Student: What is the starting design, and how does it sit?

Tutor: It is a nanobody against the asymmetrical bis(5'-nucleosyl)-tetraphosphatase of a DPANN archaeon. All structures and outcomes here are computed, not measured.

Student: These are the sequences, each numbered sequentially, without an antibody numbering scheme.

Target: MKYEKSSGAIIFRIEKGEPFYLLLYGPSYWGFSKGQIEKSEGEEQTAIREAQEESGLKIEILKGFKEKIKYMYKLNGELISKQVVFFVAKTNDKKVKISKEHEDFKWVSLPEALQLMKHKNQKEILKKADKFIRQWTKQKRLE

Nanobody: EVQLVESGGGVVQPGGSLRLSCVASRIIFRRSSMAWYRQTPGNQRDWLATIDGRGNTYYADSVKGRFTVSRDNAKNTVYLQMNSLRPEDTALYYCRDMYDGYWGQGTLVTVSS

Backbone model:
Amino acid sequence: MKYEKSSGAIIFRIEKGEPFYLLLYGPSYWGFSKGQIEKSEGEEQTAIREAQEESGLKIEILKGFKEKIKYMYKLNGELISKQVVFFVAKTNDKKVKISKEHEDFKWVSLPEALQLMKHKNQKEILKKADKFIRQWTKQKRLE
Amino acid sequence: EVQLVESGGGVVQPGGSLRLSCVASRIIFRRSSMAWYRQTPGNQRDWLATIDGRGNTYYADSVKGRFTVSRDNAKNTVYLQMNSLRPEDTALYYCRDMYDGYWGQGTLVTVSS
Repeated sequence: MKYEKSSGAIIFRIEKGEPFYLLLYGPSYWGFSKGQIEKSEGEEQTAIREAQEESGLKIEILKGFKEKIKYMYKLNGELISKQVVFFVAKTNDKKVKISKEHEDFKWVSLPEALQLMKHKNQKEILKKADKFIRQWTKQKRLE
Repeated sequence: EVQLVESGGGVVQPGGSLRLSCVASRIIFRRSSMAWYRQTPGNQRDWLATIDGRGNTYYADSVKGRFTVSRDNAKNTVYLQMNSLRPEDTALYYCRDMYDGYWGQGTLVTVSS
């Protein structure tokens, strides 16, 4: 059995007071920015690097959100155990430049994201992120 | 810079129909994804419908079966056909570019007897 560790971020920006989330399409589904953790990197460093590589965005990871997905899949007859750690991150950048491995991107509200996304575990993490971000937004207004 | 201009709003009786238009400029419209939202005073903007550059459509449950989004790439225009209108559909209606998050200024729809 082979093991893969990845890290990524649920990237958001605020439009008209509401959070909108970046989804990337490729190769067959809508998902978040993520990639394999390199030997010389921590989980947060990986999420930041992958966001830049996959979307061209500079992100700021918010403290207090870290969620993990584990699942298994087969590739070329080999069973792979995969773990992905997701952070929540904001961006002030407006323009996305997707990498070659993605075909499209969208900034979507939560209800729209749930219609576009395929995998239940990613939908559940996004719901948790949305709740966290709305609480974070209220806290920022009070400070 | 992208400009989005909504039109077609007005006053209509319950059960009536309206067709909203959103004309986009300064984007590569045929590849863009566009969405319709609406807003009542004091509330967030609520997502209604999306049409992507390939013509796929998605709808919020509250409007499925009554609203239809469509596009005319030759005119850089997205439409929202609204049928069986109800008083609770009264709102300011916006179109939005999903790539860069540009919003129009909105067009007012009032459903009233």

Tutor: The binder's CDR3 lies along the target strand from D104 to W107. Its framework covers target K16 and F20, while framework W47 and CDR2 meet the helix carrying target E112 and L116.

Student: The first round changes D to S at position 52 in CDR2, where the aspartate grazes target K106. Is that likely to hurt?

Tutor: Yes, the prediction is far worse, with no reliable pose. Perhaps the negative charge helps beside that lysine, though so light a contact hardly explains the drop.

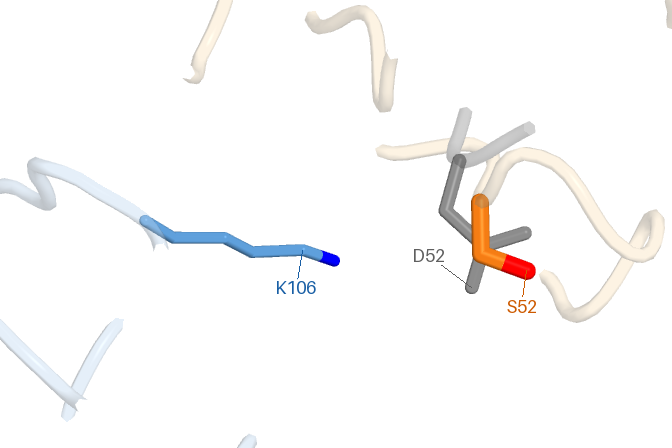
D to S at binder position 52 near target K106, with the old side chain gray, the new one orange and target residues blue. Only one of the repeated predictions is pictured each time, with dashes for its possible hydrogen bonds; a bond that most other predictions lack is treated as absent in the text.

Student: Binder S33 in CDR1 rests against target K106. Summarise the consequence of S to Q at position 33.

Tutor: Greatly reduced predicted binding, again without a dependable pose. The longer glutamine may not fit where serine does.

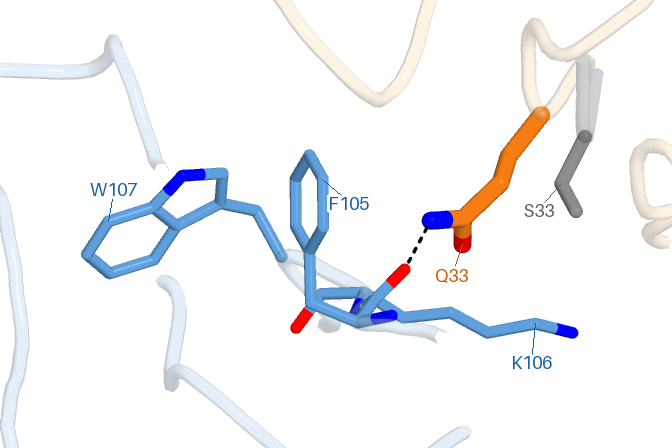
S to Q at binder position 33, with target F105, K106 and W107.

Student: G53 in CDR2 has no stable target contact. With G to K at position 53, should we expect improvement?

Tutor: Yes, improvement is expected, and this becomes the best design so far. The lysine forms a salt bridge with target D104, so complementary charge probably helps. Binder Y59 also gains a backbone hydrogen bond to target Q115, while binder S33 leaves target K106.

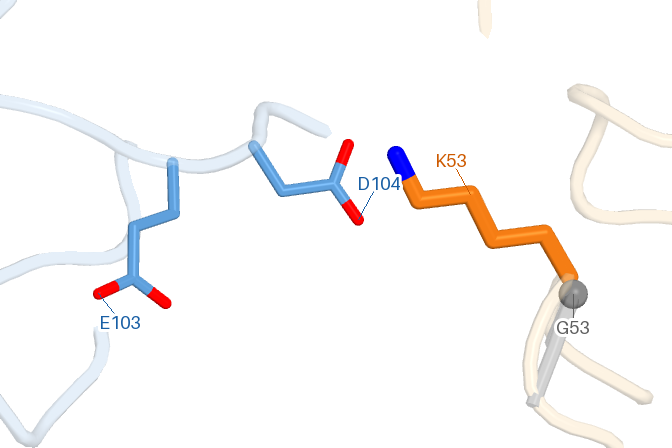
G to K at binder position 53, with target E103 and D104.

Student: Does S to P at position 32, a CDR1 residue with no lasting contact, weaken the interaction?

Tutor: No, it probably stays the same, and serine remains. Proline makes no steady contact either. Binder D52 gains a salt bridge to target K106, and binder K53 engages target E103 and D104, without evident benefit.

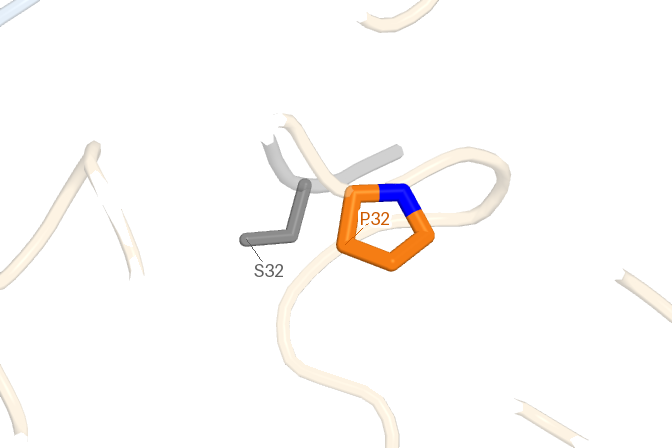
S to P at binder position 32, with no target residue close enough to draw.

Student: Y58 in CDR2 leans on target L116. What follows from Y to I at position 58?

Tutor: Enhanced predicted binding, so the mutation joins K53. Isoleucine touches both L116 and E112 of the target. A compact, branched hydrophobic side chain may fit this helix better than a ring.

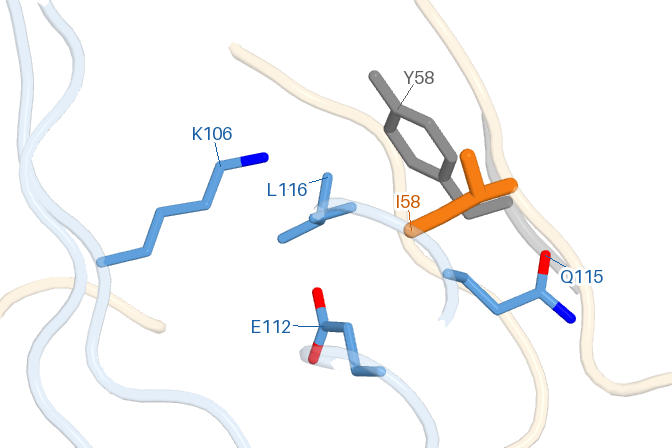
Y to I at binder position 58, with target K106, E112, Q115 and L116.

Student: Binder K53 now only brushes target E103 and D104. Would K to G at position 53 improve things?

Tutor: No, expect a decline, so lysine stays. Glycine has no stable contact, although binder Y99 gains packing against target D104. Even a loosely held positive charge seems useful near these acidic residues.

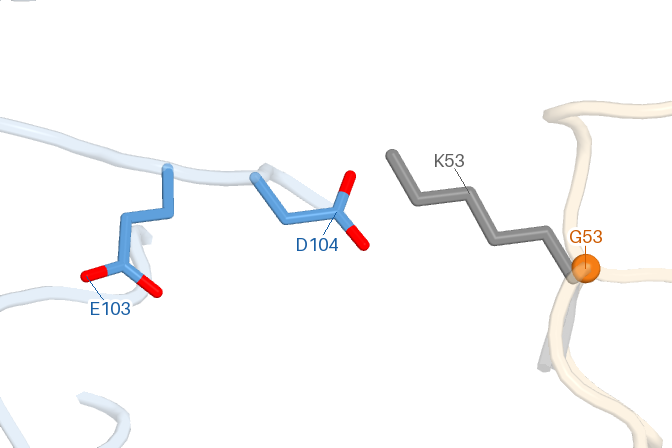
K to G at binder position 53, with target E103 and D104.

Student: Y99 in CDR3 hydrogen-bonds to target D104 and packs against F105. Is Y to W at position 99 likely to hurt?

Tutor: Yes, it likely does, and tyrosine stays. Tryptophan keeps both contacts and adds hydrogen bonds involving the backbone, to target F105 and W107. The contacts don't explain the decline, though its bulk may be awkward.

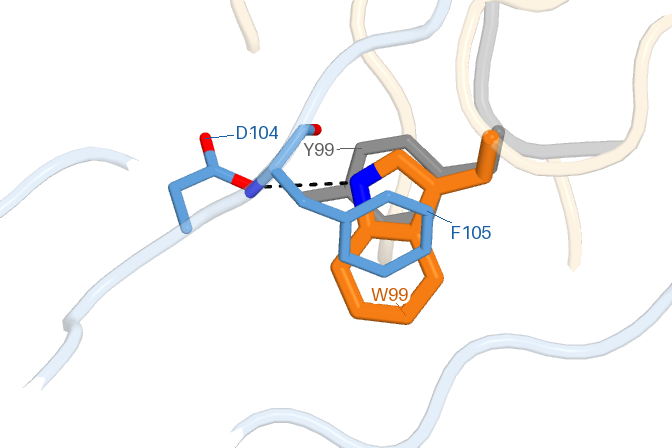
Y to W at binder position 99, with target D104 and F105.

Student: The backbone of Y59 in CDR2 bonds to target Q115. Summarise the effect of Y to H at position 59.

Tutor: Essentially unaltered predicted binding, so it isn't adopted. Histidine keeps the bond, presumably because it doesn't depend on the side chain.

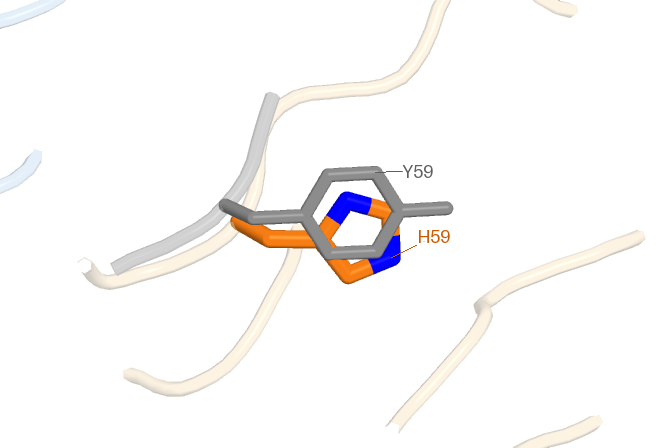
Y to H at binder position 59, with no target residue close enough to draw.

Student: G101 in CDR3 skims target R13 and E15. Should G to D at position 101 help?

Tutor: No, expect a large decline. Aspartate gains a salt bridge to target R13 and a backbone hydrogen bond with K94, but sits near the like charge of E15. Binder R96 loses its salt bridge to E15, and binder M98 and Y59 lose backbone bonds to target W107 and Q115. Repulsion may unsettle the loop, outweighing the gains, which include a bond from binder Q44 to target R134.

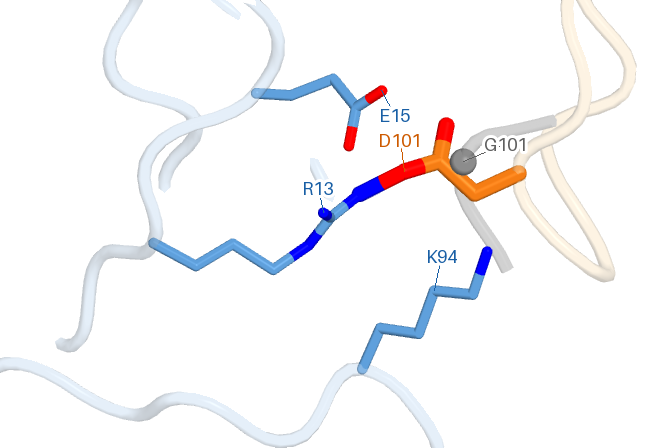
G to D at binder position 101, with target R13, E15 and K94.

Student: Binder Y99 still contacts target D104 and F105. Does Y to F at position 99 hurt?

Tutor: Yes, the prediction is much worse. Phenylalanine keeps the F105 packing but cannot hydrogen-bond to D104, suggesting that the hydroxyl matters in this design. Binder R31 also approaches the like-charged target K95, and binder Y59 and D100 each lose a contact.

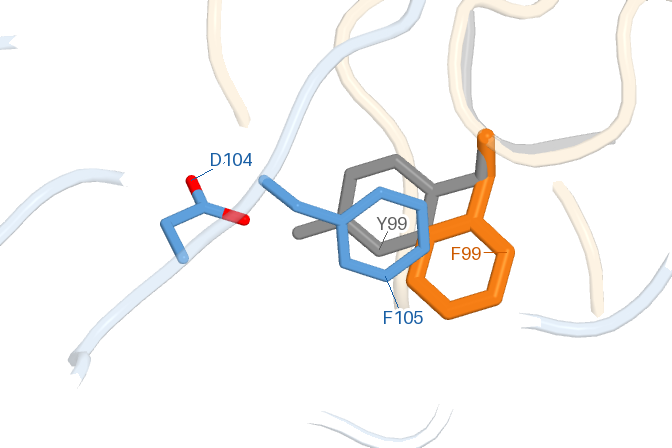
Y to F at binder position 99, with target D104 and F105.

Student: D100 in CDR3 packs and forms a salt bridge with target K95, and its backbone bonds to R13. What does D to I at position 100 do?

Tutor: Predicted binding is about the same, and aspartate remains. Only the backbone bond survives, so the salt bridge appears dispensable.

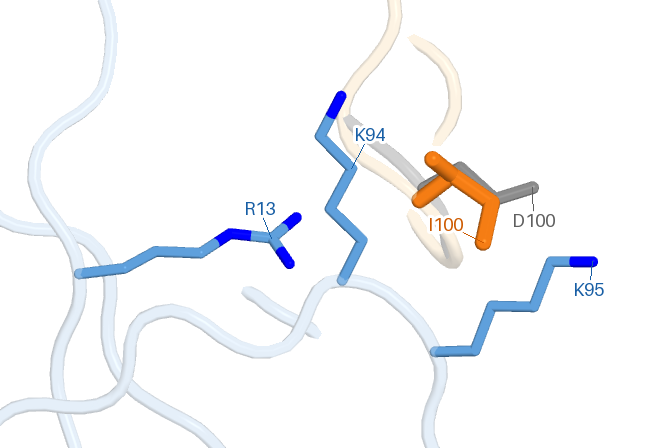
D to I at binder position 100, with target R13, K94 and K95.

Student: M98 in CDR3 lies against target K106 and pairs backbone to backbone with W107. Should M to N at position 98 improve the binder?

Tutor: Yes, improvement is expected, giving a new best design so far. Asparagine keeps both contacts and hydrogen-bonds to target E112, so a short amide seems to suit this charged neighbourhood. Binder Y37 regains a bond to target S109, while binder Y59 loses its Q115 bond and D100 its packing on K95.

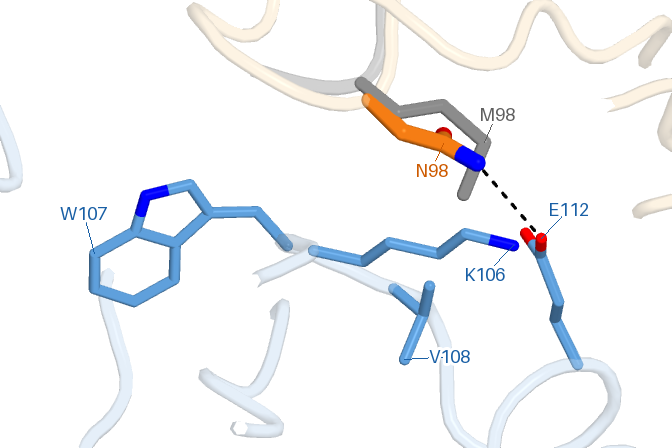
M to N at binder position 98, with target K106, W107, V108 and E112.

Student: Is G to A at position 101, which lightly touches target R13 and E15, likely to hurt?

Tutor: No, the interaction probably stays the same, and glycine remains. Alanine touches them just as lightly, though binder D100 loses its bond to R13. A small neutral side chain appears tolerable here.

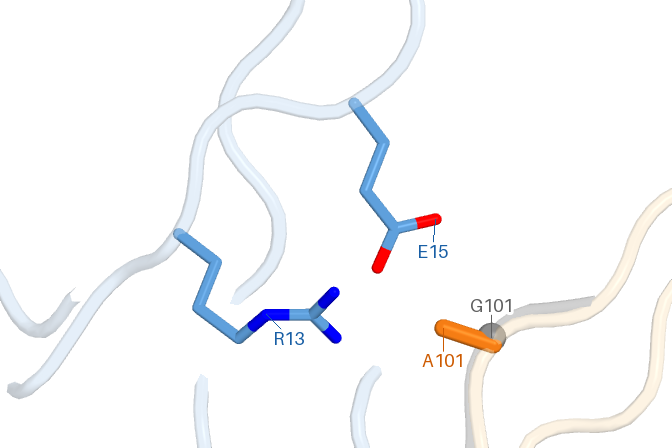
G to A at binder position 101, with target R13 and E15.

Student: With N98 present, binder Y99 contacts only target F105. Summarise Y to F at position 99 in this setting.

Tutor: No meaningful change is predicted, so tyrosine stays. Phenylalanine preserves the packing. With no D104 bond left to lose, the same mutation that was so costly earlier is plausibly harmless.

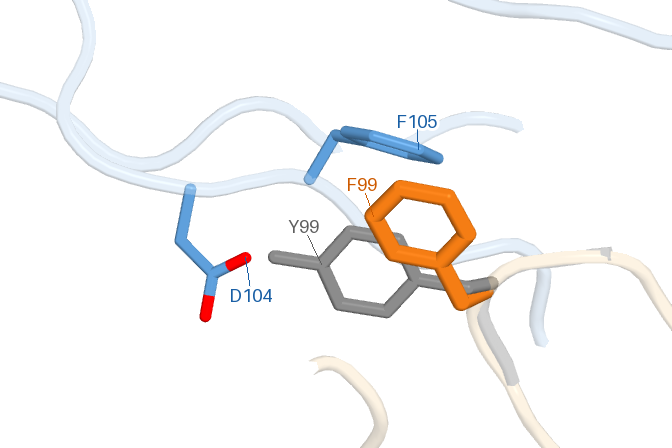
Y to F at binder position 99 in the N98 design, with target D104 and F105.

Student: Should Y to M at position 99, again beside target F105, bring improvement?

Tutor: No, expect no meaningful change, and it isn't kept. Methionine also packs against F105, while binder S33 and D100 regain packing with target K106 and K95. A ring now seems optional.

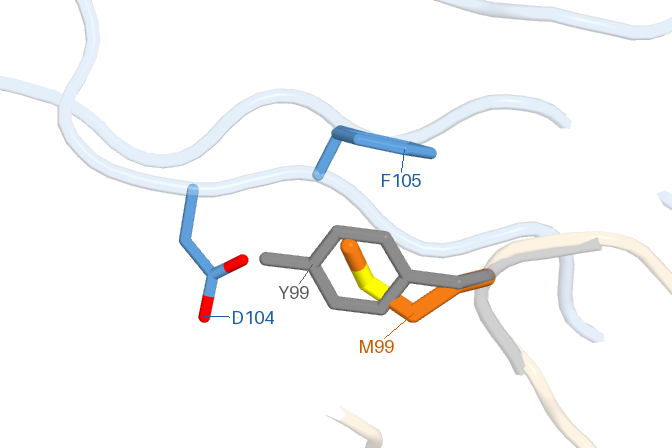
Y to M at binder position 99, with target D104 and F105.

Student: Which design is best overall?

Tutor: The one carrying K53, I58 and N98. It is predicted to bind far better than the start, with a confidently modelled interface.

Final sequence: EVQLVESGGGVVQPGGSLRLSCVASRIIFRRSSMAWYRQTPGNQRDWLATIDKRGNTIYADSVKGRFTVSRDNAKNTVYLQMNSLRPEDTALYYCRDNYDGYWGQGTLVTVSS

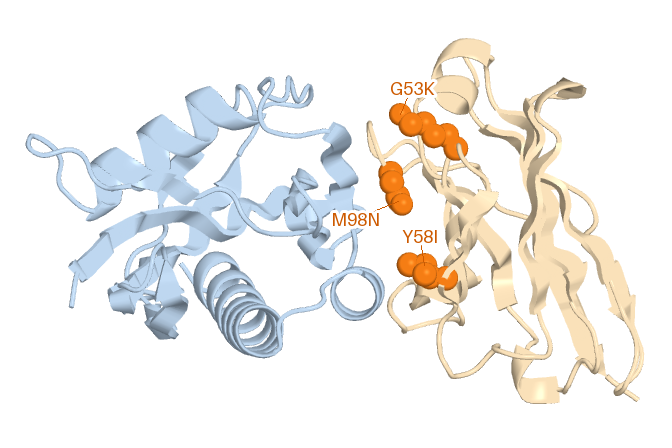
The final complex, with the target pale blue, the binder pale orange and side chains that differ from the start as orange spheres.

Student: What does this target want from a binder?

Tutor: The predictions favor CDR3 anchored along the target strand, with binder R96 pairing with target E15, and N98 bonding to W107 and E112. Binder Y37, W47, T50 and W103 supply packing and hydrogen bonds around target F20 and the helix, though none is varied here.

They also favor a compact hydrophobe at binder position 58 against target L116, and lysine at 53 near the acidic E103 and D104, although it holds no steady contact in the final model. Position 99 needs a side chain that packs against target F105, preferably tyrosine when the D104 bond is present. Binder positions 32, 59 and 100 tolerate the substitutions tried.

Keep binder D52 and a small residue at 33, and avoid tryptophan at 99 or aspartate at 101 beside target E15.